User: The target is a sulfurtransferase from Actinomycetes, possibly a single domain of it: RALRGADEVGAGNAVVLDARAAGRYSGEHVLPTDIRSGHIPGARSAPWSENLTPDGTFLPADQLRARYRGLGVEDGADTVVYCGSGVTACHDLLALEHAGITGAALYPGSWSAWSADPSRRVATGEEPG

The starting antibody Fv, numbered sequentially along each chain, is: VH: EVQLVESGGGLVQPGGSLRLSCAASGLLSIKDEMRWVRQAPGKGLEWVSLILSKDFIAYADSVKGRFIISRHNSKNILYLQMNSLRAEDTAVYFCARDNFETLSHVWGQGTAVTVSA VL: DIQLTQSPSFLSASVGDRVTITCRASQGVYTSLAWYQQKPGRAPKLLIYAASFLESGVPSRFSGSGSGTVFTLTISSLQPEDFATYYCQQSAFLPYTFGQGTKLEIK

Computed backbone of the complex, before any changes:
Amino acid sequence: RALRGADEVGAGNAVVLDARAAGRYSGEHVLPTDIRSGHIPGARSAPWSENLTPDGTFLPADQLRARYRGLGVEDGADTVVYCGSGVTACHDLLALEHAGITGAALYPGSWSAWSADPSRRVATGEEPG
Amino acid sequence: EVQLVESGGGLVQPGGSLRLSCAASGLLSIKDEMRWVRQAPGKGLEWVSLILSKDFIAYADSVKGRFIISRHNSKNILYLQMNSLRAEDTAVYFCARDNFETLSHVWGQGTAVTVSA
Amino acid sequence: DIQLTQSPSFLSASVGDRVTITCRASQGVYTSLAWYQQKPGRAPKLLIYAASFLESGVPSRFSGSGSGTVFTLTISSLQPEDFATYYCQQSAFLPYTFGQGTKLEIK
């Protein structure tokens, strides 16, 4: 699985997707582990659970493709996914492949590493910022 | 508070099959990560399998191709179908639930499986 | 696979002692490391998640620290109920892995 570091994510050259729940992205839902709340500046909210039908299978491939295209994901462009500190970013990576979008990478440090570094800016609210 | 209770363990001969169940006392969310962990007598903990969704399932190499994890959220049940059992599968099997959005972490008390000729 | 190696594997200590257990990962796991306590015949009990955060209901004498490849669990003043086996577990990469365990016994 392709990986990206914080400097590559911070450079602003990739589409960055936040796999966490929307309330975590906006900063409305704060967990005890959140040193700072919000999302990586420029990241788009792409909750991994929204890739699923109610019975827990992926949405049809064309629906997933439309969803990711609406978030700015393009064929051949760099896309990087992160989450809190678990493996849920990998669910978005699988959904991207199911939608026919290949080559997406993981930022494994994710929100926990980014938000813990005081030199990194954070954003809040619904906008990528 | 969700509680987990495992069942279905027992004595089985090598090559046999068992299905373990993990019943939850509360509603399981599609956002819950469910997993199985085992512990052989006198040994440490070994991760066995995980399910996040029907399309996101992982297994330890030692059980790939023989064990099948599944979940039925409407029934609040997690299963582990164990086929082609070997003596080295002898262990207490625990189910566990993690939700990283709420930081809820729950373990069951285990069910014993003995594979012996 | 990421190997977790605990030091020491066995520890003898007295009530009131400060004890420290180390978990070393074969590659970086960020802060995705948990500590578990297990008594004979019982399920593992989560003590510390995300390297340093105390699980609800766990006494404050337990603490965790570290990131990357080296992590520690510290018990500041050992109590009779703390004699158990302790495991670290990483959840940064599949397959999830556990350390081999540290058995803490009364001196």
């Amino acid at each position: 699985r392709a990986l990206r570091g914080a400097d590559e994510v911070g450079a602003g050259n990739a589409v960055v997707l936040d796999a966490r729940a929307a309330g975590r992205y906006s900063g409305e839902h704060v967990l005890p582990t959140d040193i700072r709340s919000g999302h990586i500046p420029g990241a788009r909210s792409a909750p991994w659970s929204e890739n699923l039908t109610p019975d827990g299978t992926f949405l049809p491939a064309d629906q997933l493709r439309a969803r990711y295209r609406g978030l700015g994901v393009e064929d051949g462009a760099d896309t990087v996914v992160y989450c809190g500190s678990g493996v849920t970013a990998c669910h978005d990576l699988l959904a991207l492949e199911h939608a026919g979008i290949t080559g997406a990478a993981l930022y494994p440090g994710s929100w926990s590493a980014w938000s813990a570094d005081p030199s990194r800016r954070v954003a809040t609210g619904e906008e990528p910022g | 508070e969700v509680q987990l209770v495992e069942s279905g363990g027992g004595l089985v001969q090598p090559g046999g099959s068992l299905r373990l169940s993990c019943a939850a006392s509360g509603l399981l969310s599609i956002k819950d990560e469910m997993r199985w962990v085992r512990q052989a007598p006198g040994k440490g903990l070994e991760w066995v399998s995980l399910i996040l969704s029907k399309d996101f399932i992982a297994y330890a190499d030692s059980v790939k191709g023989r064990f099948i994890i599944s979940r039925h959220n409407s029934k609040n049940i997690l299963y582990l179908q164990m086929n082609s059992l070997r003596a080295e599968d002898t262990a207490v099997y625990f189910c566990a639930r993690d939700n990283f959005e709420t930081l809820s972490h729950v373990w069951g008390q285990g069910t014993a499986v003995t594979v012996s000729a | 696979d990421i190997q977790l190696t605990q030091s020491p594997s066995f520890l003898s200590a007295s009530v009131g002692d400060r004890v420290t257990i180390t978990c070393r990962a074969s590659q970086g796991v960020y802060t995705s490391l948990a500590w578990y306590q297990q008594k004979p015949g019982r399920a593992p009990k989560l003590l510390i998640y995300a390297a340093s955060f105390l699980e609800s209901g766990v006494p404050s004498r337990f603490s965790g620290s570290g990131s990357g490849t080296v992590f520690t669990l510290t018990i500041s003043s050992l109590q009779p109920e703390d004699f158990a086996t302790y495991y670290c577990q990483q959840s940064a990469f599949l397959p999830y892995t556990f350390g081999q365990g540290t058995k803490l016994e009364i001196k």

Model: The structures and binding changes discussed here are a model's predictions, not experimental observations.

User: What does heavy-chain S53A do?

Model: It is computed to be favorable and becomes the template. This CDR-H2 serine touches target L52 and hydrogen-bonds to target H91. Alanine gives up that bond but rests against both W48 and L52, so a small nonpolar group seems to suit the spot. Heavy-chain K54 also gains a salt bridge to target D55, while heavy-chain F56 loses contact with target L94.

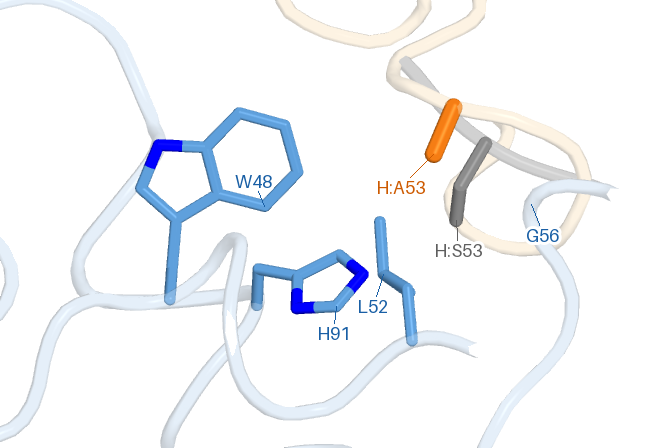
Heavy-chain S53A beside target W48, L52 and H91, with the old side chain gray, the new one orange and target residues blue. Each close-up shows one of several predicted models, with close polar atoms joined by dashes; only those that persist from model to model count as bonds in the text.

User: What about heavy-chain K31L, in CDR-H1?

Model: The predicted effect is neutral, so the template stays. Leucine lies against target W48 and S49 just as lysine does, suggesting that the charge matters little. Heavy-chain E101 loses a backbone hydrogen bond to target H29.

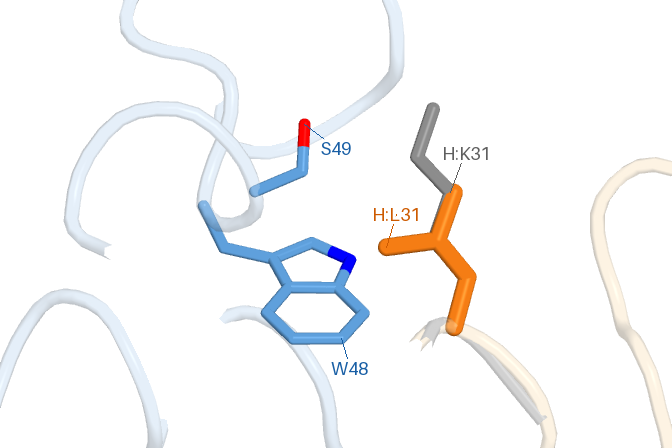
Heavy-chain K31L with target W48 and S49.

User: And heavy-chain L52Y?

Model: This replacement is computed to be strongly unfavorable and is dropped. The CDR-H2 leucine nestles among target W48, T88 and H91, all on helices. The mutant has no reliable modelled placement, perhaps because tyrosine is too large for that space.

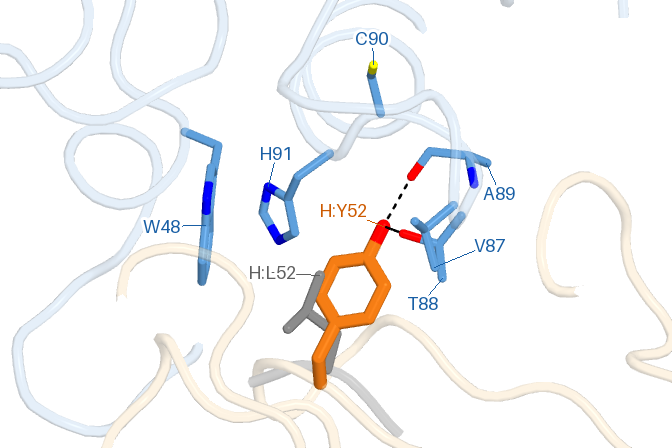
Heavy-chain L52Y among target W48, T88 and H91.

User: How does heavy-chain D55G fare?

Model: Its predicted effect is strongly negative, and the template stands. The CDR-H2 aspartate touches target T57 and F58 and hydrogen-bonds to the F58 backbone. Glycine removes that side chain and may loosen the loop, though the mutant's position is too uncertain to confirm this.

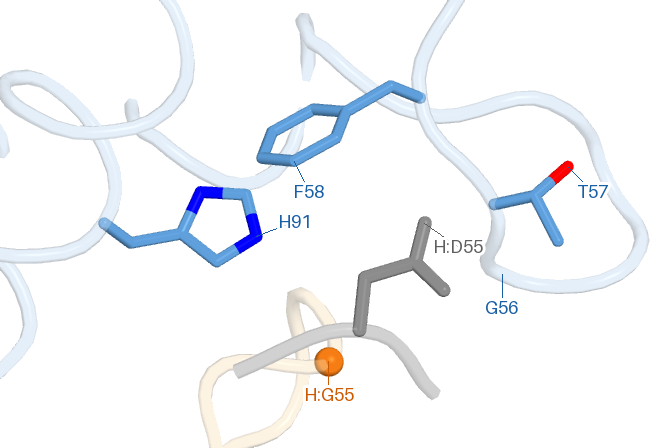
Heavy-chain D55G, laid onto the template's pose, near target T57 and F58.

User: Suppose heavy-chain L52Y is paired with light-chain F93M?

Model: The pair is computed to be very unfavorable and is discarded. In the template, the leucine meets target W48, T88 and H91, and the CDR-L3 phenylalanine meets P108. No dependable complex emerges, but that also happens with L52Y alone, so F93M cannot be judged.

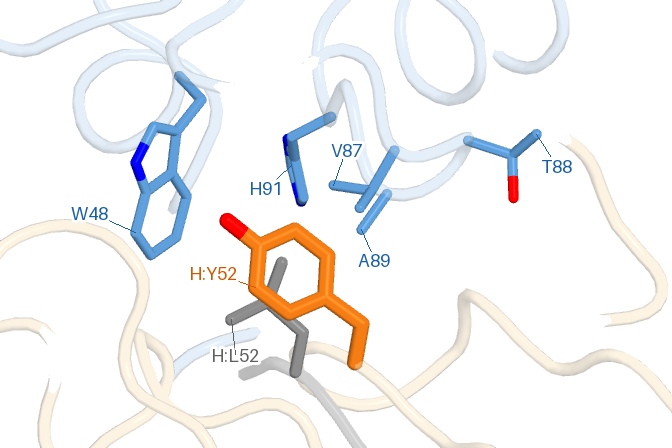
Heavy-chain L52Y in the paired mutant, with target W48, T88 and H91.

User: What happens with heavy-chain I30F?

Model: Predicted binding is essentially unchanged, and isoleucine stays. It only grazes target W48, L52 and G56 from CDR-H1, whereas phenylalanine settles against target D55 and G56. Heavy-chain K54 gains a hydrogen bond to the target D55 backbone, but heavy-chain A53 loses W48, so the changes may cancel.

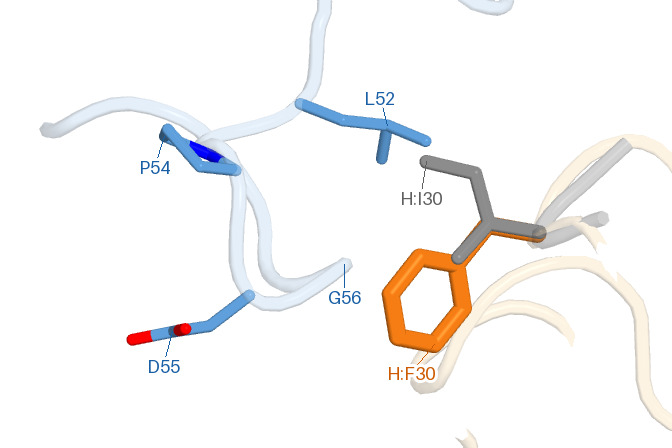
Heavy-chain I30F near target L52, D55 and G56.

User: And light-chain A50Y, in CDR-L2?

Model: The predicted effect is negative, so it is not kept. Tyrosine presses against target T33, which alanine only brushes. However, heavy-chain A53 loses target W48 and heavy-chain E101 loses its backbone bond to H29. The added bulk may shift the whole antibody.

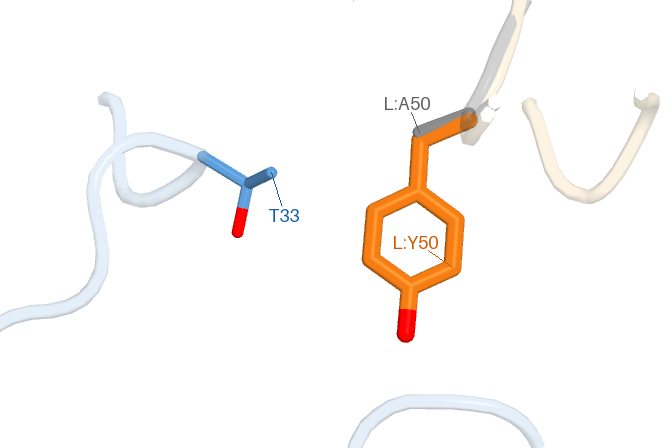
Light-chain A50Y beside target T33.

User: What does light-chain A92N do?

Model: It is computed to be favorable and joins the template. The CDR-L3 alanine has no lasting target contact, while asparagine reaches lightly toward target S85 and P108. Heavy-chain F56 also regains target L94. The fit may improve indirectly, but such faint contacts leave the cause unclear.

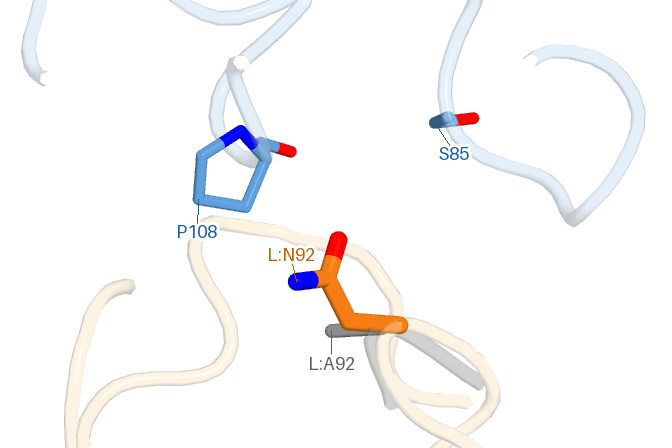
Light-chain A92N near target S85 and P108.

User: How about light-chain Y30N?

Model: This mutant is computed to be unfavorable, and tyrosine stays. Its ring lies on target P108 and G109 from CDR-L1. Asparagine keeps G109 and hydrogen-bonds to its backbone and to S112, but loses P108. Elsewhere, light-chain F53 gains target P32 and heavy-chain L52 loses T88. The new bonds apparently cannot replace a ring against proline.

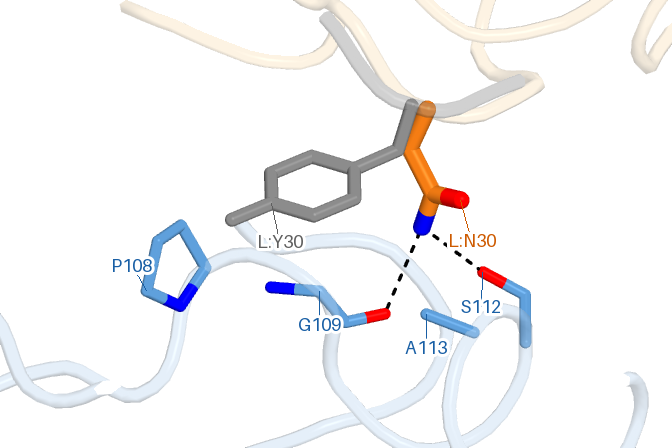
Light-chain Y30N with target P108, G109 and S112.

User: And heavy-chain L103G?

Model: A negative effect is predicted, leaving the template as it is. The CDR-H3 leucine covers L31 and P32 on a target loop. Glycine makes no persistent contact, so the loss of hydrophobic burial is the likely cost.

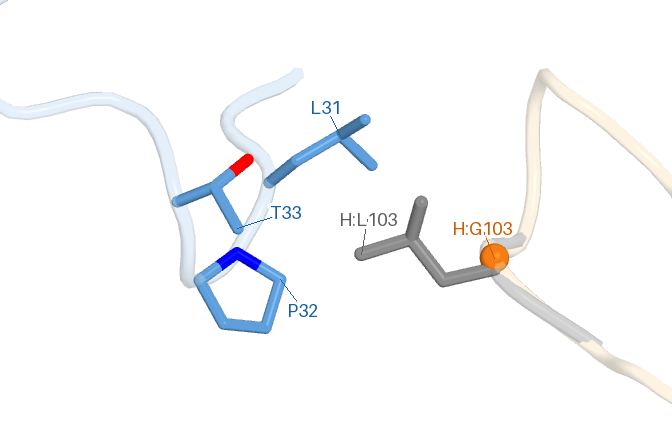
Heavy-chain L103G beside target L31 and P32.

User: What comes of light-chain Y96M?

Model: It is computed to be unfavorable and is set aside. The CDR-L3 tyrosine leans on target V87, which methionine fails to hold. Heavy-chain L52 also loses target H91, and heavy-chain K54 loses its packing with target D55. The rigid ring may help seat the neighboring heavy-chain loop.

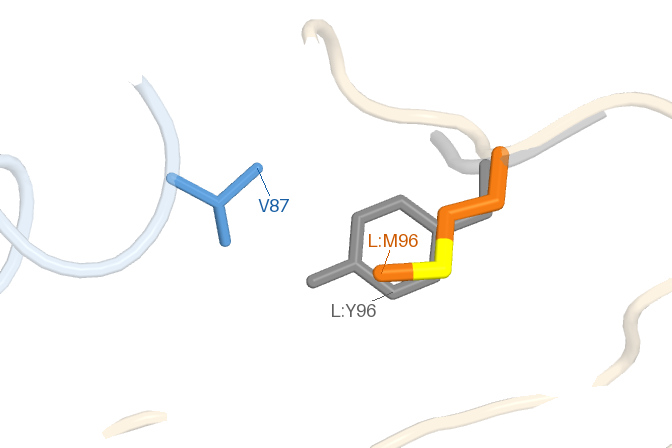
Light-chain Y96M beside target V87.

User: What about light-chain Y30Q?

Model: The predicted effect is negative, so tyrosine remains. Glutamine retains target G109 but not P108, and heavy-chain F56 slips off target L94. Both amides lose the proline, which supports the idea that this position needs a broad, flat face.

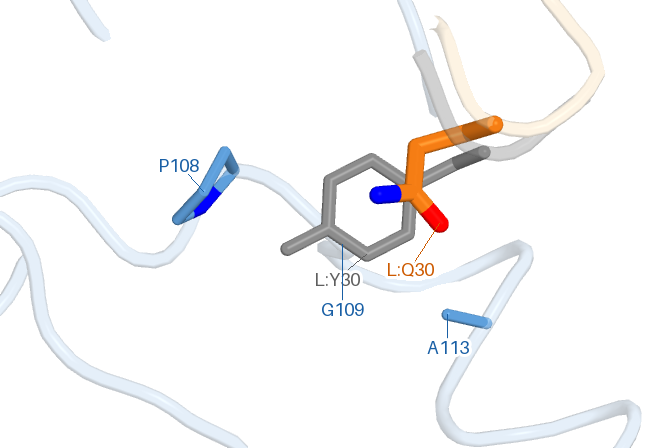
Light-chain Y30Q with target P108 and G109.

User: And heavy-chain K31L together with heavy-chain F100E?

Model: Their predicted effect is positive, and both enter the template. Leucine keeps lysine's contacts with target W48 and S49. In CDR-H3, phenylalanine touches target T88, whereas glutamate hydrogen-bonds to the backbone of G84, S85 and G86 and to the S85 side chain. Backbone amides in such a glycine-rich loop can cradle a carboxylate. Since K31L alone is neutral on an earlier template, F100E probably supplies the gain, though it is not tested alone.

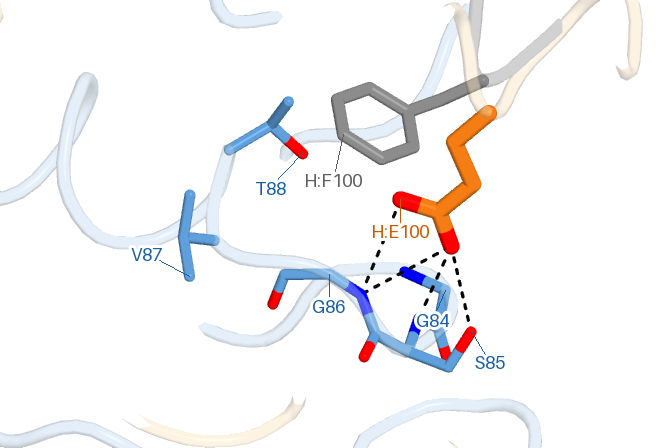
Heavy-chain F100E with target G84, S85, G86 and T88.

User: What does heavy-chain E101W do?

Model: It is computed to be highly unfavorable and is not adopted. The CDR-H3 glutamate forms a salt bridge with target R24. Tryptophan spreads over A21, G23, R24 and H29, with a backbone hydrogen bond to H29, but cannot pair with the charge. Heavy-chain I30 gains target W48, while heavy-chain L31 loses S49. The salt bridge appears to matter more than the wider contact.

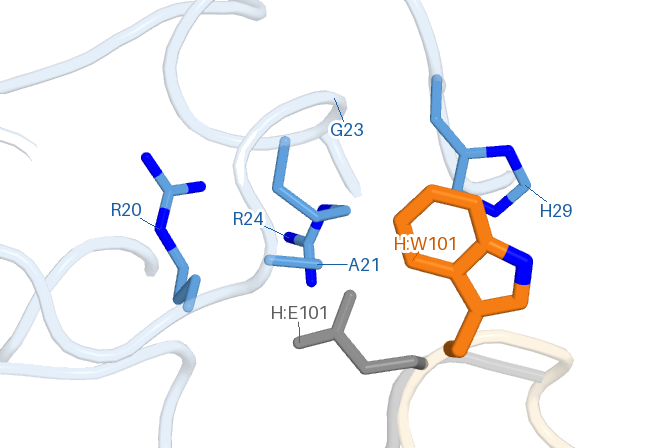
Heavy-chain E101W with target A21, R24 and H29.

User: How do heavy-chain E100V and light-chain Y49I fare together?

Model: The predicted effect is sharply negative, and neither is kept. Valine cannot make glutamate's hydrogen bonds to the target G84–G86 loop, and isoleucine removes a framework ring that rests on target T33. Either could matter, and the mutant cannot be positioned with confidence.

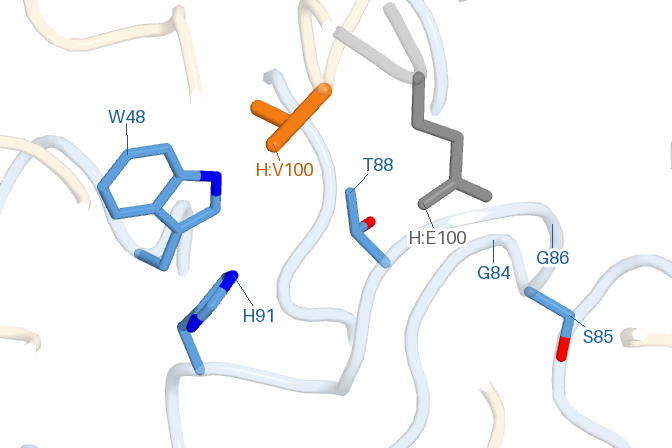
Heavy-chain E100V near target G84, S85 and G86.

User: And light-chain S91Y with light-chain N92Y?

Model: Together they are computed to be strongly unfavorable, so the template holds. In CDR-L3, serine skims target S85, G86 and V87, and asparagine skims S85, V87 and P108. Light-chain Y91 only brushes S85, while Y92 sits against P108. Adjacent rings may crowd this loop, but the contacts neither establish that nor single out one replacement.

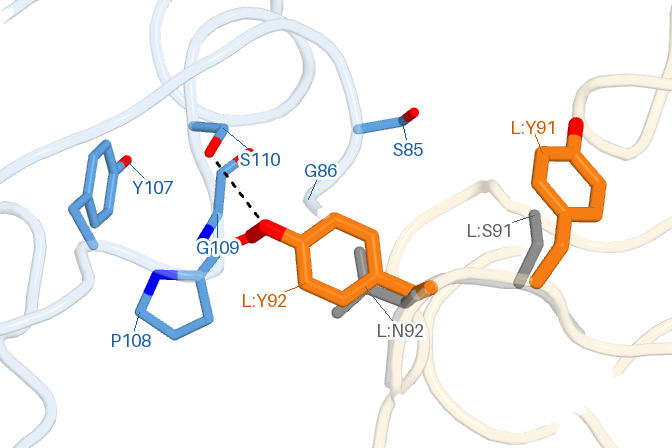
Light-chain S91Y and N92Y near target S85, G86 and P108.

User: Which design comes out best overall?

Model: The template carrying heavy-chain K31L, S53A and F100E and light-chain A92N. It has a confidently modelled interface and is predicted to bind far better than the start.

Its sequence is: VH: EVQLVESGGGLVQPGGSLRLSCAASGLLSILDEMRWVRQAPGKGLEWVSLILAKDFIAYADSVKGRFIISRHNSKNILYLQMNSLRAEDTAVYFCARDNEETLSHVWGQGTAVTVSA VL: DIQLTQSPSFLSASVGDRVTITCRASQGVYTSLAWYQQKPGRAPKLLIYAASFLESGVPSRFSGSGSGTVFTLTISSLQPEDFATYYCQQSNFLPYTFGQGTKLEIK

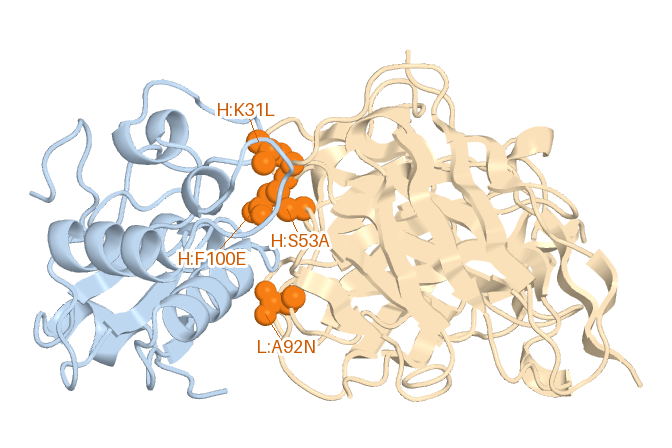
The final complex, with the target pale blue, the binder pale orange and side chains that differ from the start as orange spheres.

User: What does this target want from a binder?

Model: The predictions favor carboxylates at heavy-chain 100 for the target G84–G86 loop, at 101 for R24, and at 55 for the F58 backbone. They favor nonpolar side chains of fitting size nearby: heavy-chain L52 and A53 against target W48, and heavy-chain L103 over target L31 and P32. Heavy-chain F56 lies against target C90, H91 and L94, but is never varied.

On the light chain, they favor tyrosine at 30 for target P108 and at 96 for V87, with asparagine over alanine at 92. Heavy-chain 30 and 31 appear more tolerant.

The changes they disfavor are stripping away these anchoring side chains, trading a salt bridge or ring for other contacts, and adding tyrosine bulk at heavy-chain 52, light-chain 50, or light-chain 91 and 92 together.